The surface this 65-residue minibinder covered, on a hemerythrin-like domain-containing protein from Bacteroidota, was part helix and part loop. The helices offered aromatic, aliphatic and charged side chains, and loops from both ends of the target's chain completed the site.

Target sequence: MSNSPKPIKRNPALVEFSKDHHFGLLLVWKIRQGLQTGIAPVRISRYVSCCYVADLAHHFADEELYLFPHLAPSDPQRLRAEQDHTKIRSLVADIKQKPDDEVKLTAFANLLDAHIRFEERELFNQLQASMSKEELLKLLKNVPARPHLDDGAWNDIFWVRKEQKQMSHAG

Starting binder: MDFDEWERERIREIRRLAEKNGVDLSKHPDYYRDVLNFARDLYESGEFDEESIFDVMSRLFLGVR

The two are predicted to dock like this:
């Protein structure tokens, strides 16, 4: 078997958007940890709603303002990204309205994960190829660096597994 | 560089930061194993740069007490 792919090198103009994506993947991972370990869904849903307001909403708006206009409105990758944003926003609204719904949490995590990977693997590569050097430099100058939710400010750390006491901990 | 080699170098830095910040990395061994598995998945996907993967890893390691 050939080796697995290695990490990519991202154009500097897109690095801040890629940093936003790793916080999205953190959120996906935390949701899945909570669901796998039987955490009450309302605890997970509160965190999802907070992360959406603090991070994802701004990230989607920045992509819609700064990135998507560099592709034609009919571009299939732009259309998919816009559709994903719409579906994710709808799932967040559903999660807020019915925070005990595990099915919606799973759907949100799966869609966000697929969306981020699509953008990194396909959309961002297309953007880098279609944008001029001047456009990329302007993008680099104009993209806001936004703070992300600090996990230290969130009290309910549900993604850390509660472990049974073991002899190593008792000794 | 494969993930195991990359991980060893990055774990040394995380240990230094944990000592500086008073974080006990022995406290949650199963959680840290899960974090490393997640970082491996990101690394081997070929979808992300390694600085971003390290930032994710660091935040998960240092964000628990």
């Amino acid at each position: 078997m050939s080796n697995s792919p290695k990490p990519i090198k991202r154009n500097p103009a897109l690095v801040e958007f890629s940093k936003d994506h790793h916080f999205g993947l953190l959120l996906v991972w935390k949701i899945r940890q909570g669901l796998q370990t039987g955490i009450a869904p309302v605890r997970i849903s509160r965190y999802v709603s907070c992360c959406y307001v603090a991070d994802l909403a701004h990230h989607f708006a920045d992509e819609e303002l700064y990135l998507f206009p560099h592709l034609a409105p009919s571009d299939p990758q732009r259309l998919r990204a816009e559709q994903d944003h719409t579906k994710i926003r709808s799932l967040v609204a559903d999660i807020k309205q019915k925070p005990d719904d595990e099915v919606k949490l799973t759907a949100f995590a799966n869609l966000l994960d697929a969306h981020i990977r699509f953008e990194e693997r396909e959309l961002f590569n297309q953007l880098q190829a279609s944008m001029s050097k001047e456009e990329l430099l302007k993008l680099l100058k104009n993209v806001p660096a936004r703070p992300h939710l600090d996990d230290g400010a969130w009290n309910d750390i549900f993604w850390v597994r509660k472990e049974q006491k073991q002899m190593s901990h008792a000794g | 560089m494969d993930f195991d080699e990359w991980e060893r170098e990055r774990i040394r830095e995380i240990r230094r930061l944990a000592e500086k910040n008073g974080v006990d990395l022995s406290k949650h061994p199963d959680y840290y194993r899960d974090v490393l598995n997640f970082a491996r998945d990101l690394y081997e996907s070929g979808e992300f740069d390694e600085e971003s993967i390290f930032d994710v890893m660091s935040r998960l390691f240092l964000g628990v007490r």

All structures and outcomes here came from computation and remain predictions, untested by experiment. Each design was compared with its parent sequence, the best binder up to that point.

The first design combined M1Q and S45I. The binder's M1 had only grazed target K6, and S45, in helix 2, had grazed target P5 and R117. The predicted consequence was weaker binding. The variant could not be placed reliably on the target, and such faint original contacts did not explain why.

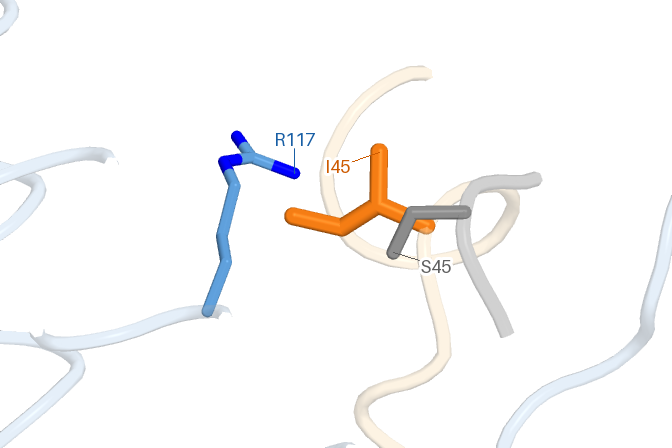
S45I overlaid on the parent's pose near target R117, with the old side chain gray, the new one orange and target residues blue. Throughout, dashed lines are the polar contacts of just the one model drawn; the discussion ignores those that don't recur across predictions.

V35P and E50Y changed a helix 2 valine that brushed target W29 and a helix 3 glutamate resting on target P7. Modelled binding deteriorated, and no dependable bound arrangement emerged. Proline may have disrupted the helix, though its effect could not be separated from the tyrosine's.

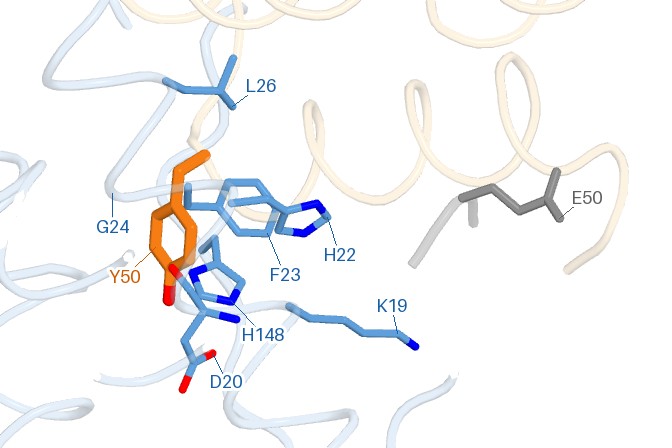
E50Y overlaid on the parent's pose, with target K19, H22, F23 and L26.

D30H came with F48H. The binder's D30 lay against target R161, close to E163, while its loop residue F48 nestled among target L25, I116, R117 and E120 and made a backbone hydrogen bond to I8. The pair was predicted to be detrimental. The binder's placement became uncertain, perhaps because histidine is too polar to replace a sheltered phenyl ring.

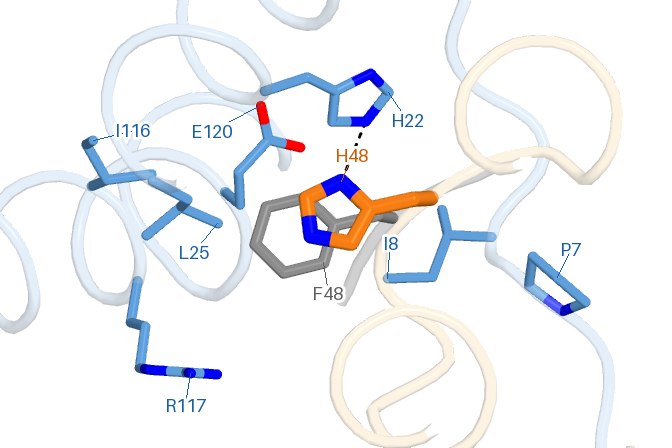
F48H among target I8, L25, I116, R117 and E120.

F48W enlarged that same ring, alongside D34N, at an aspartate that touched target W29, hydrogen-bonded to Q33 and formed a salt bridge with R161. The computed verdict was unfavorable, again without a trustworthy pose. Either the lost charge or the added bulk could have been responsible.

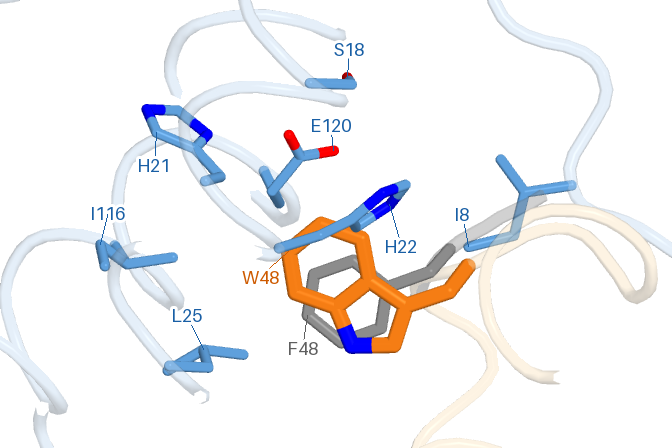
F48W with target I8, H22, L25 and I116.

S52G and G63S both fell in helix 3. The binder's S52 had leaned on target H22 and hydrogen-bonded to it through the backbone, while G63 had no consistent partner. Predicted affinity improved greatly, and this became the parent sequence. G52 now only skimmed H22, S63 lightly touched target D151, I157 and W159, and binder P29 met target E163. Relief of crowding beside H22 was plausible, but these light contacts did not readily explain so large a gain.

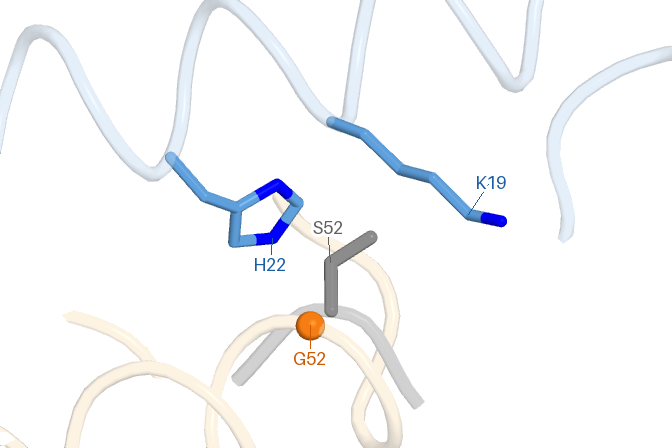
S52G beside target K19 and H22.

Next came D30S and E47D. The binder's D30 had sat against target R161 and near the like-charged E163, and its loop residue E47 had formed salt bridges with target R117 and R121. In the model, the pair appeared to boost binding, and both mutations were carried forward. S30 hydrogen-bonded to E163, while the shorter D47 kept its bridges. Trading charge repulsion for hydrogen bonding probably helped.

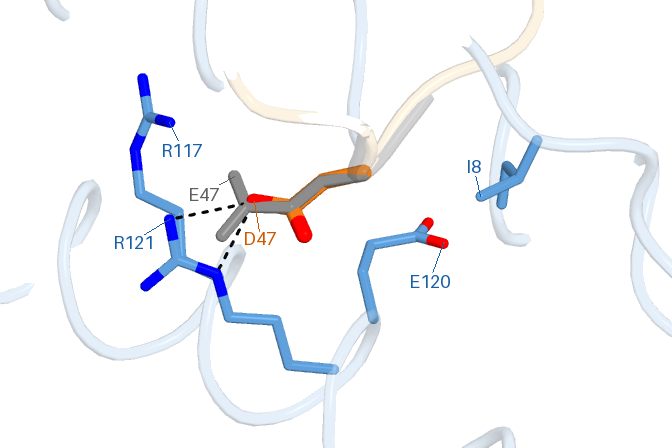
E47D with target R117, E120 and R121.

D41F, at a helix 2 position with no regular partner, was paired with F48H, whose phenylalanine now also touched target H22. The expected result was much weaker binding. F41 reached target R117, and H48 held on to target I8, H22 and L25 but lost I116, R117 and E120. Histidine seemed to fill this site poorly, although F41 may have shared the blame.

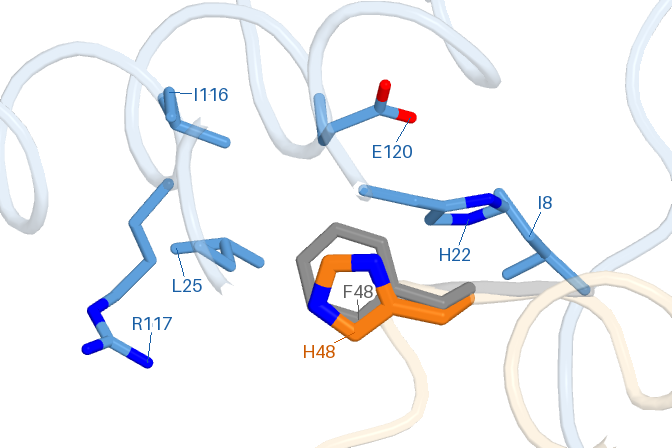
F48H with target H22, L25, I116, R117 and E120.

G46N and F48R altered the binder's loop, at a glycine that skirted target P5 through I8 and at the same well-enclosed phenylalanine. Predicted binding deteriorated sharply. Both new residues made only glancing contacts, and binder S63 lost the packing it had by then developed with target W159. A positive charge was probably unwelcome beside target L25, I116 and R117.

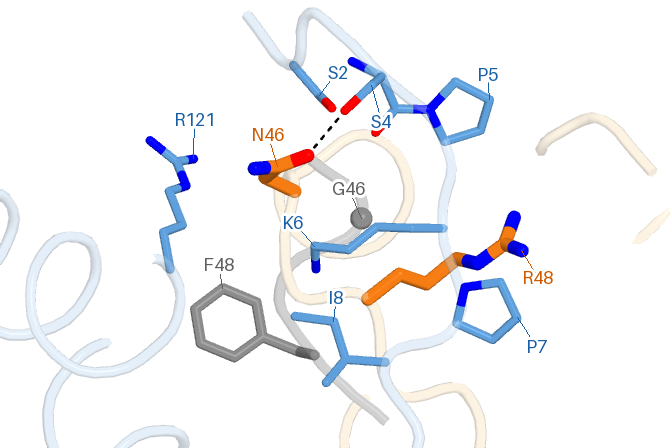
F48R and G46N with target K6, P7, I8 and R121.

Y43F and S63T replaced a tyrosine resting on target P7 and a serine that both touched and hydrogen-bonded to target W159. Together they were predicted to harm binding. F43 had no lasting contact, and T63 lay against target I157 and W159 without the hydrogen bond. Keeping a hydroxyl was apparently not enough to keep that bond's geometry.

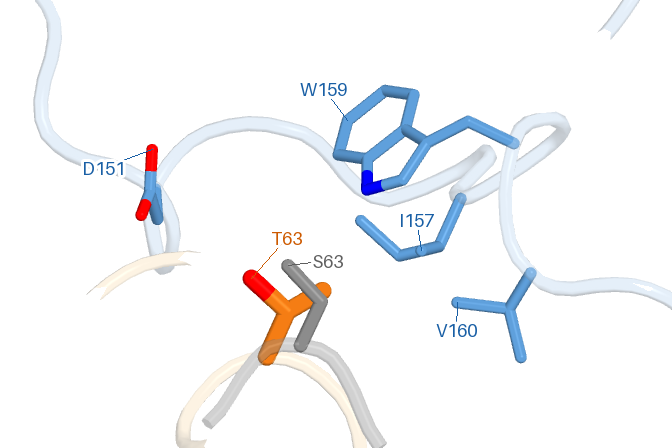
S63T near target I157, W159 and V160.

Another design combined D41F, at the unengaged aspartate, with S63V, at the serine bonded to target W159. The model judged it strongly detrimental. F41 again met target R117, but V63 only brushed its surroundings. Valine's side chain cannot hydrogen-bond, which may account for part of the loss.

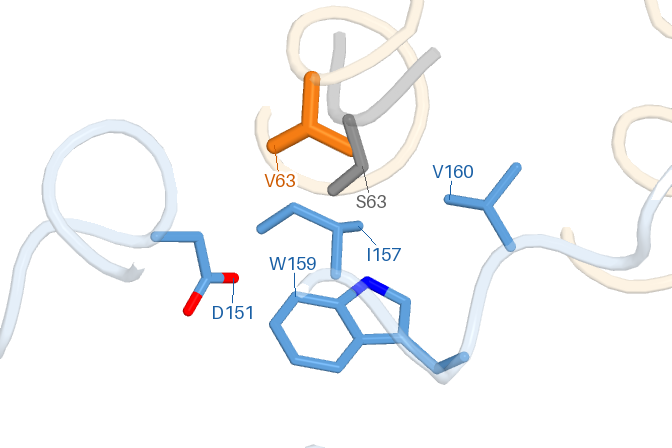
S63V with target D151, I157, W159 and V160.

P29N and S45L changed opposite ends of helix 2, where proline had rested on target E163 and serine had grazed target P5, R117 and R121. Computed affinity fell steeply. N29 made a backbone hydrogen bond to E163, but binder Y31 lost its own, S63 slipped off target W159, and L45 gained no firm contact. The binder may have shifted as a whole.

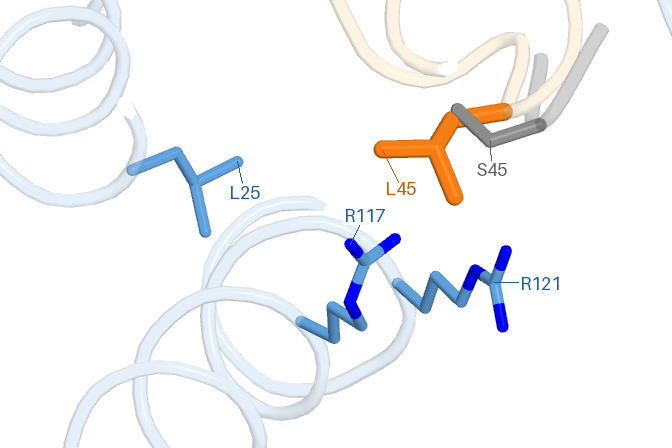
S45L near target L25, R117 and R121.

I53V trimmed a helix 3 residue that scarcely reached target P7 and H22, and S63A removed the hydroxyl facing target W159. This appeared to compromise modelled binding severely. V53 made no persistent contact, and A63 merely grazed target D151. The missing hydrogen bond was a likely contributor, though the smaller valine might also have loosened the binder's own packing.

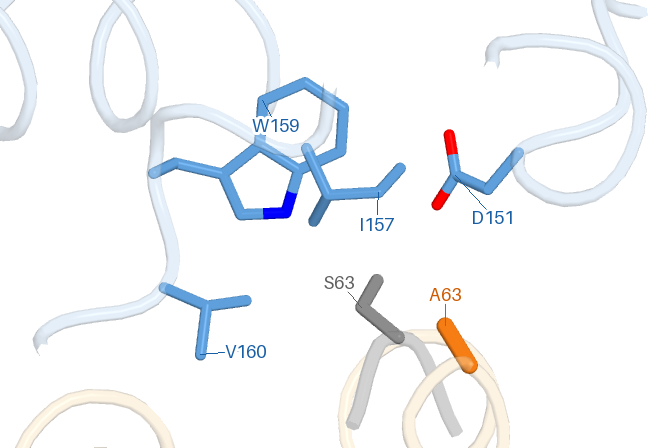
S63A with target D151, I157 and W159.

P29Q and Y43I replaced the binder's rings lying against target E163 and P7, respectively. Weakened binding was the predicted consequence. As with asparagine, Q29 gained a backbone hydrogen bond to E163 while binder Y31 lost one, and I43 fell out of contact. Proline's rigidity may have helped position the start of helix 2.

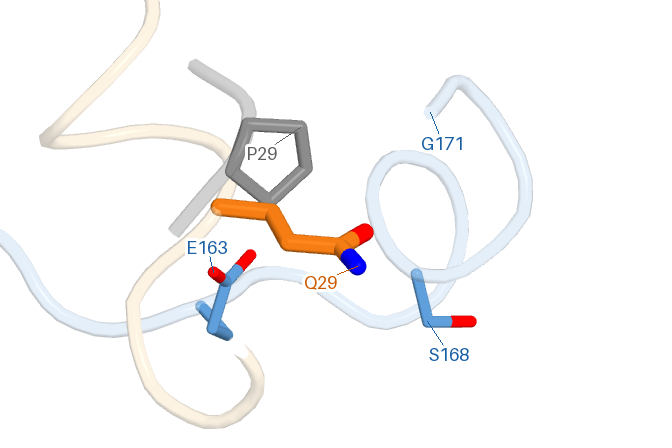
P29Q with target E163, S168 and G171.

I53A cut further into the isoleucine near target P7 and H22, while S63Y replaced the serine bonded to target W159. Computed binding became far worse. A53 lost contact, although Y63 hydrogen-bonded to target K30 and the D150 backbone and lay against I157 and W159. Binder Y43 and E50 both left P7, so local gains may have been outweighed elsewhere.

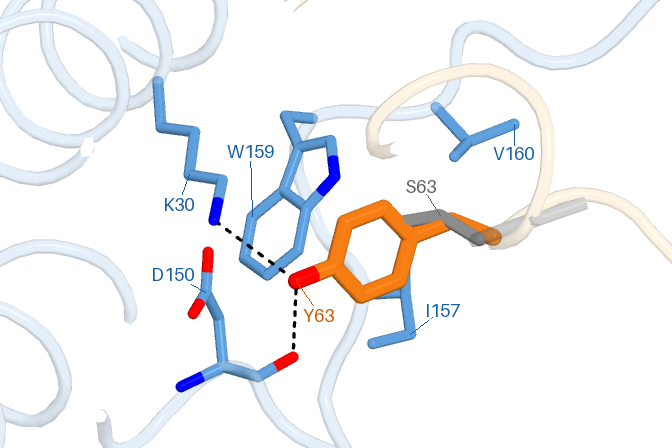
Y63 from the S63Y mutation, among target K30, D150, I157 and W159.

D41E lengthened the aspartate that lacked a partner, and V56M lengthened a helix 3 valine touching target H22. The combination was predicted to be beneficial and became the new parent sequence. E41 formed a salt bridge with target R117, and M56 spread across target H22, L25 and L26. Extra reach with matching chemistry plausibly helped at either position, despite some lost packing on target P7.

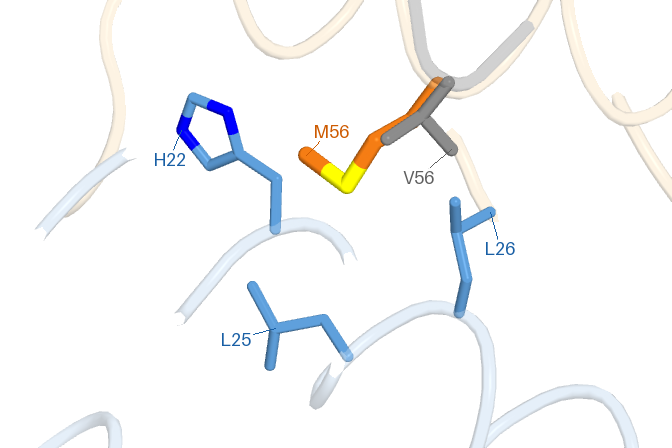
V56M against target H22, L25 and L26.

D47Y and E50M removed two binder acids, the first bridging to target R117 and R121, the second now just grazing target S4. The computed verdict was detrimental. Y47 still leaned on R121 but could form no salt bridge, and M50 found no partner. The arginines seemed to prefer a negative charge opposite them.

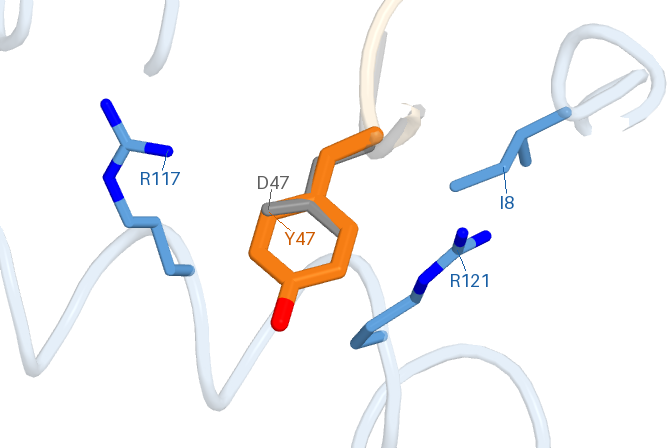
D47Y with target I8, R117 and R121.

K27E and G52H changed residues that had only marginal contact with target E163 and H22, respectively. Predicted affinity dropped greatly. H52 pressed against target V15, S18, K19 and H22, while binder M56 lost target L25 and binder D34 lost target W29. The bulkier residue may have wedged the binder out of position, and E27 may have repelled E163.

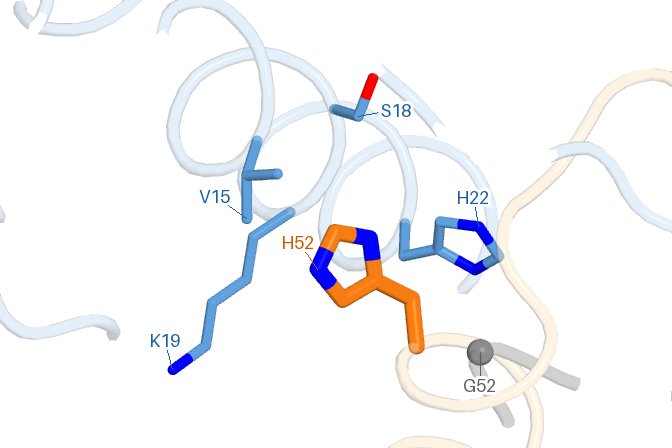
G52H among target V15, S18, K19 and H22.

E41W and R65K replaced the glutamate paired with target R117 and a terminal arginine with no stable contact. In the prediction, binding appeared badly compromised. W41 lay against target D113 and R117, K65 stayed unengaged, and binder D34 came off target W29. Aromatic packing was probably a poor substitute for the salt bridge.

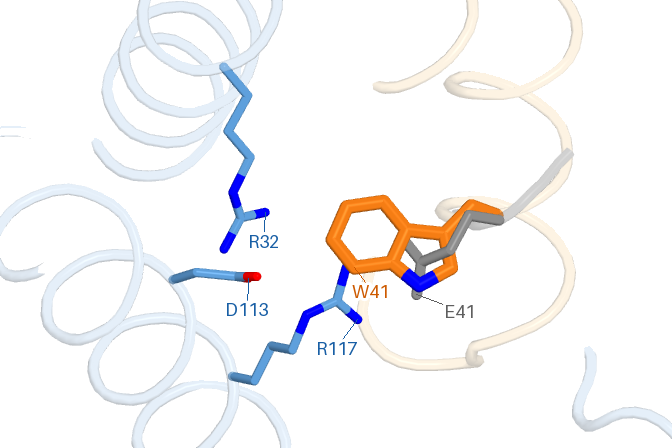
E41W with target R32, D113 and R117.

The best design overall carried D30S, D41E, E47D, S52G, V56M and G63S. It had a confidently modelled interface and was predicted to bind far better than the starting binder.

Final binder: MDFDEWERERIREIRRLAEKNGVDLSKHPSYYRDVLNFARELYESGDFDEEGIFDMMSRLFLSVR

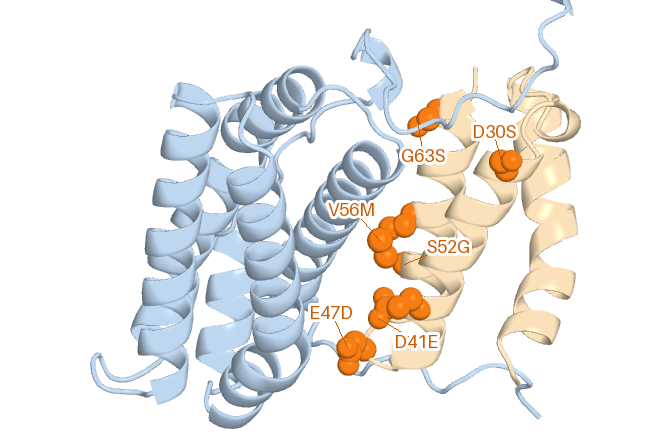
The final complex, with the target pale blue, the binder pale orange and side chains that differ from the start as orange spheres.

The predictions favored a hydrophobic center, with binder Y31, F38, F48, M56, L60 and V64 covering target L25, L26, W29, W159 and V160. Around it they favored acids facing arginines: binder D34 opposite target R161, E41 opposite R117, and D47 opposite R117 and R121. Near target E163, the preferred binder residues were proline at 29 and a neutral hydrogen-bonding serine at 30. Helix 3 did best with glycine at 52, leaving room for target H22, and serine at 63, bonding to target W159.

Because the mutations came in pairs, each preference remained an inference. Still, the predictions argued against replacing the binder's F48 or S63, putting aromatics at 41 or 47, or adding bulk at 52, even when the new side chain made contacts of its own.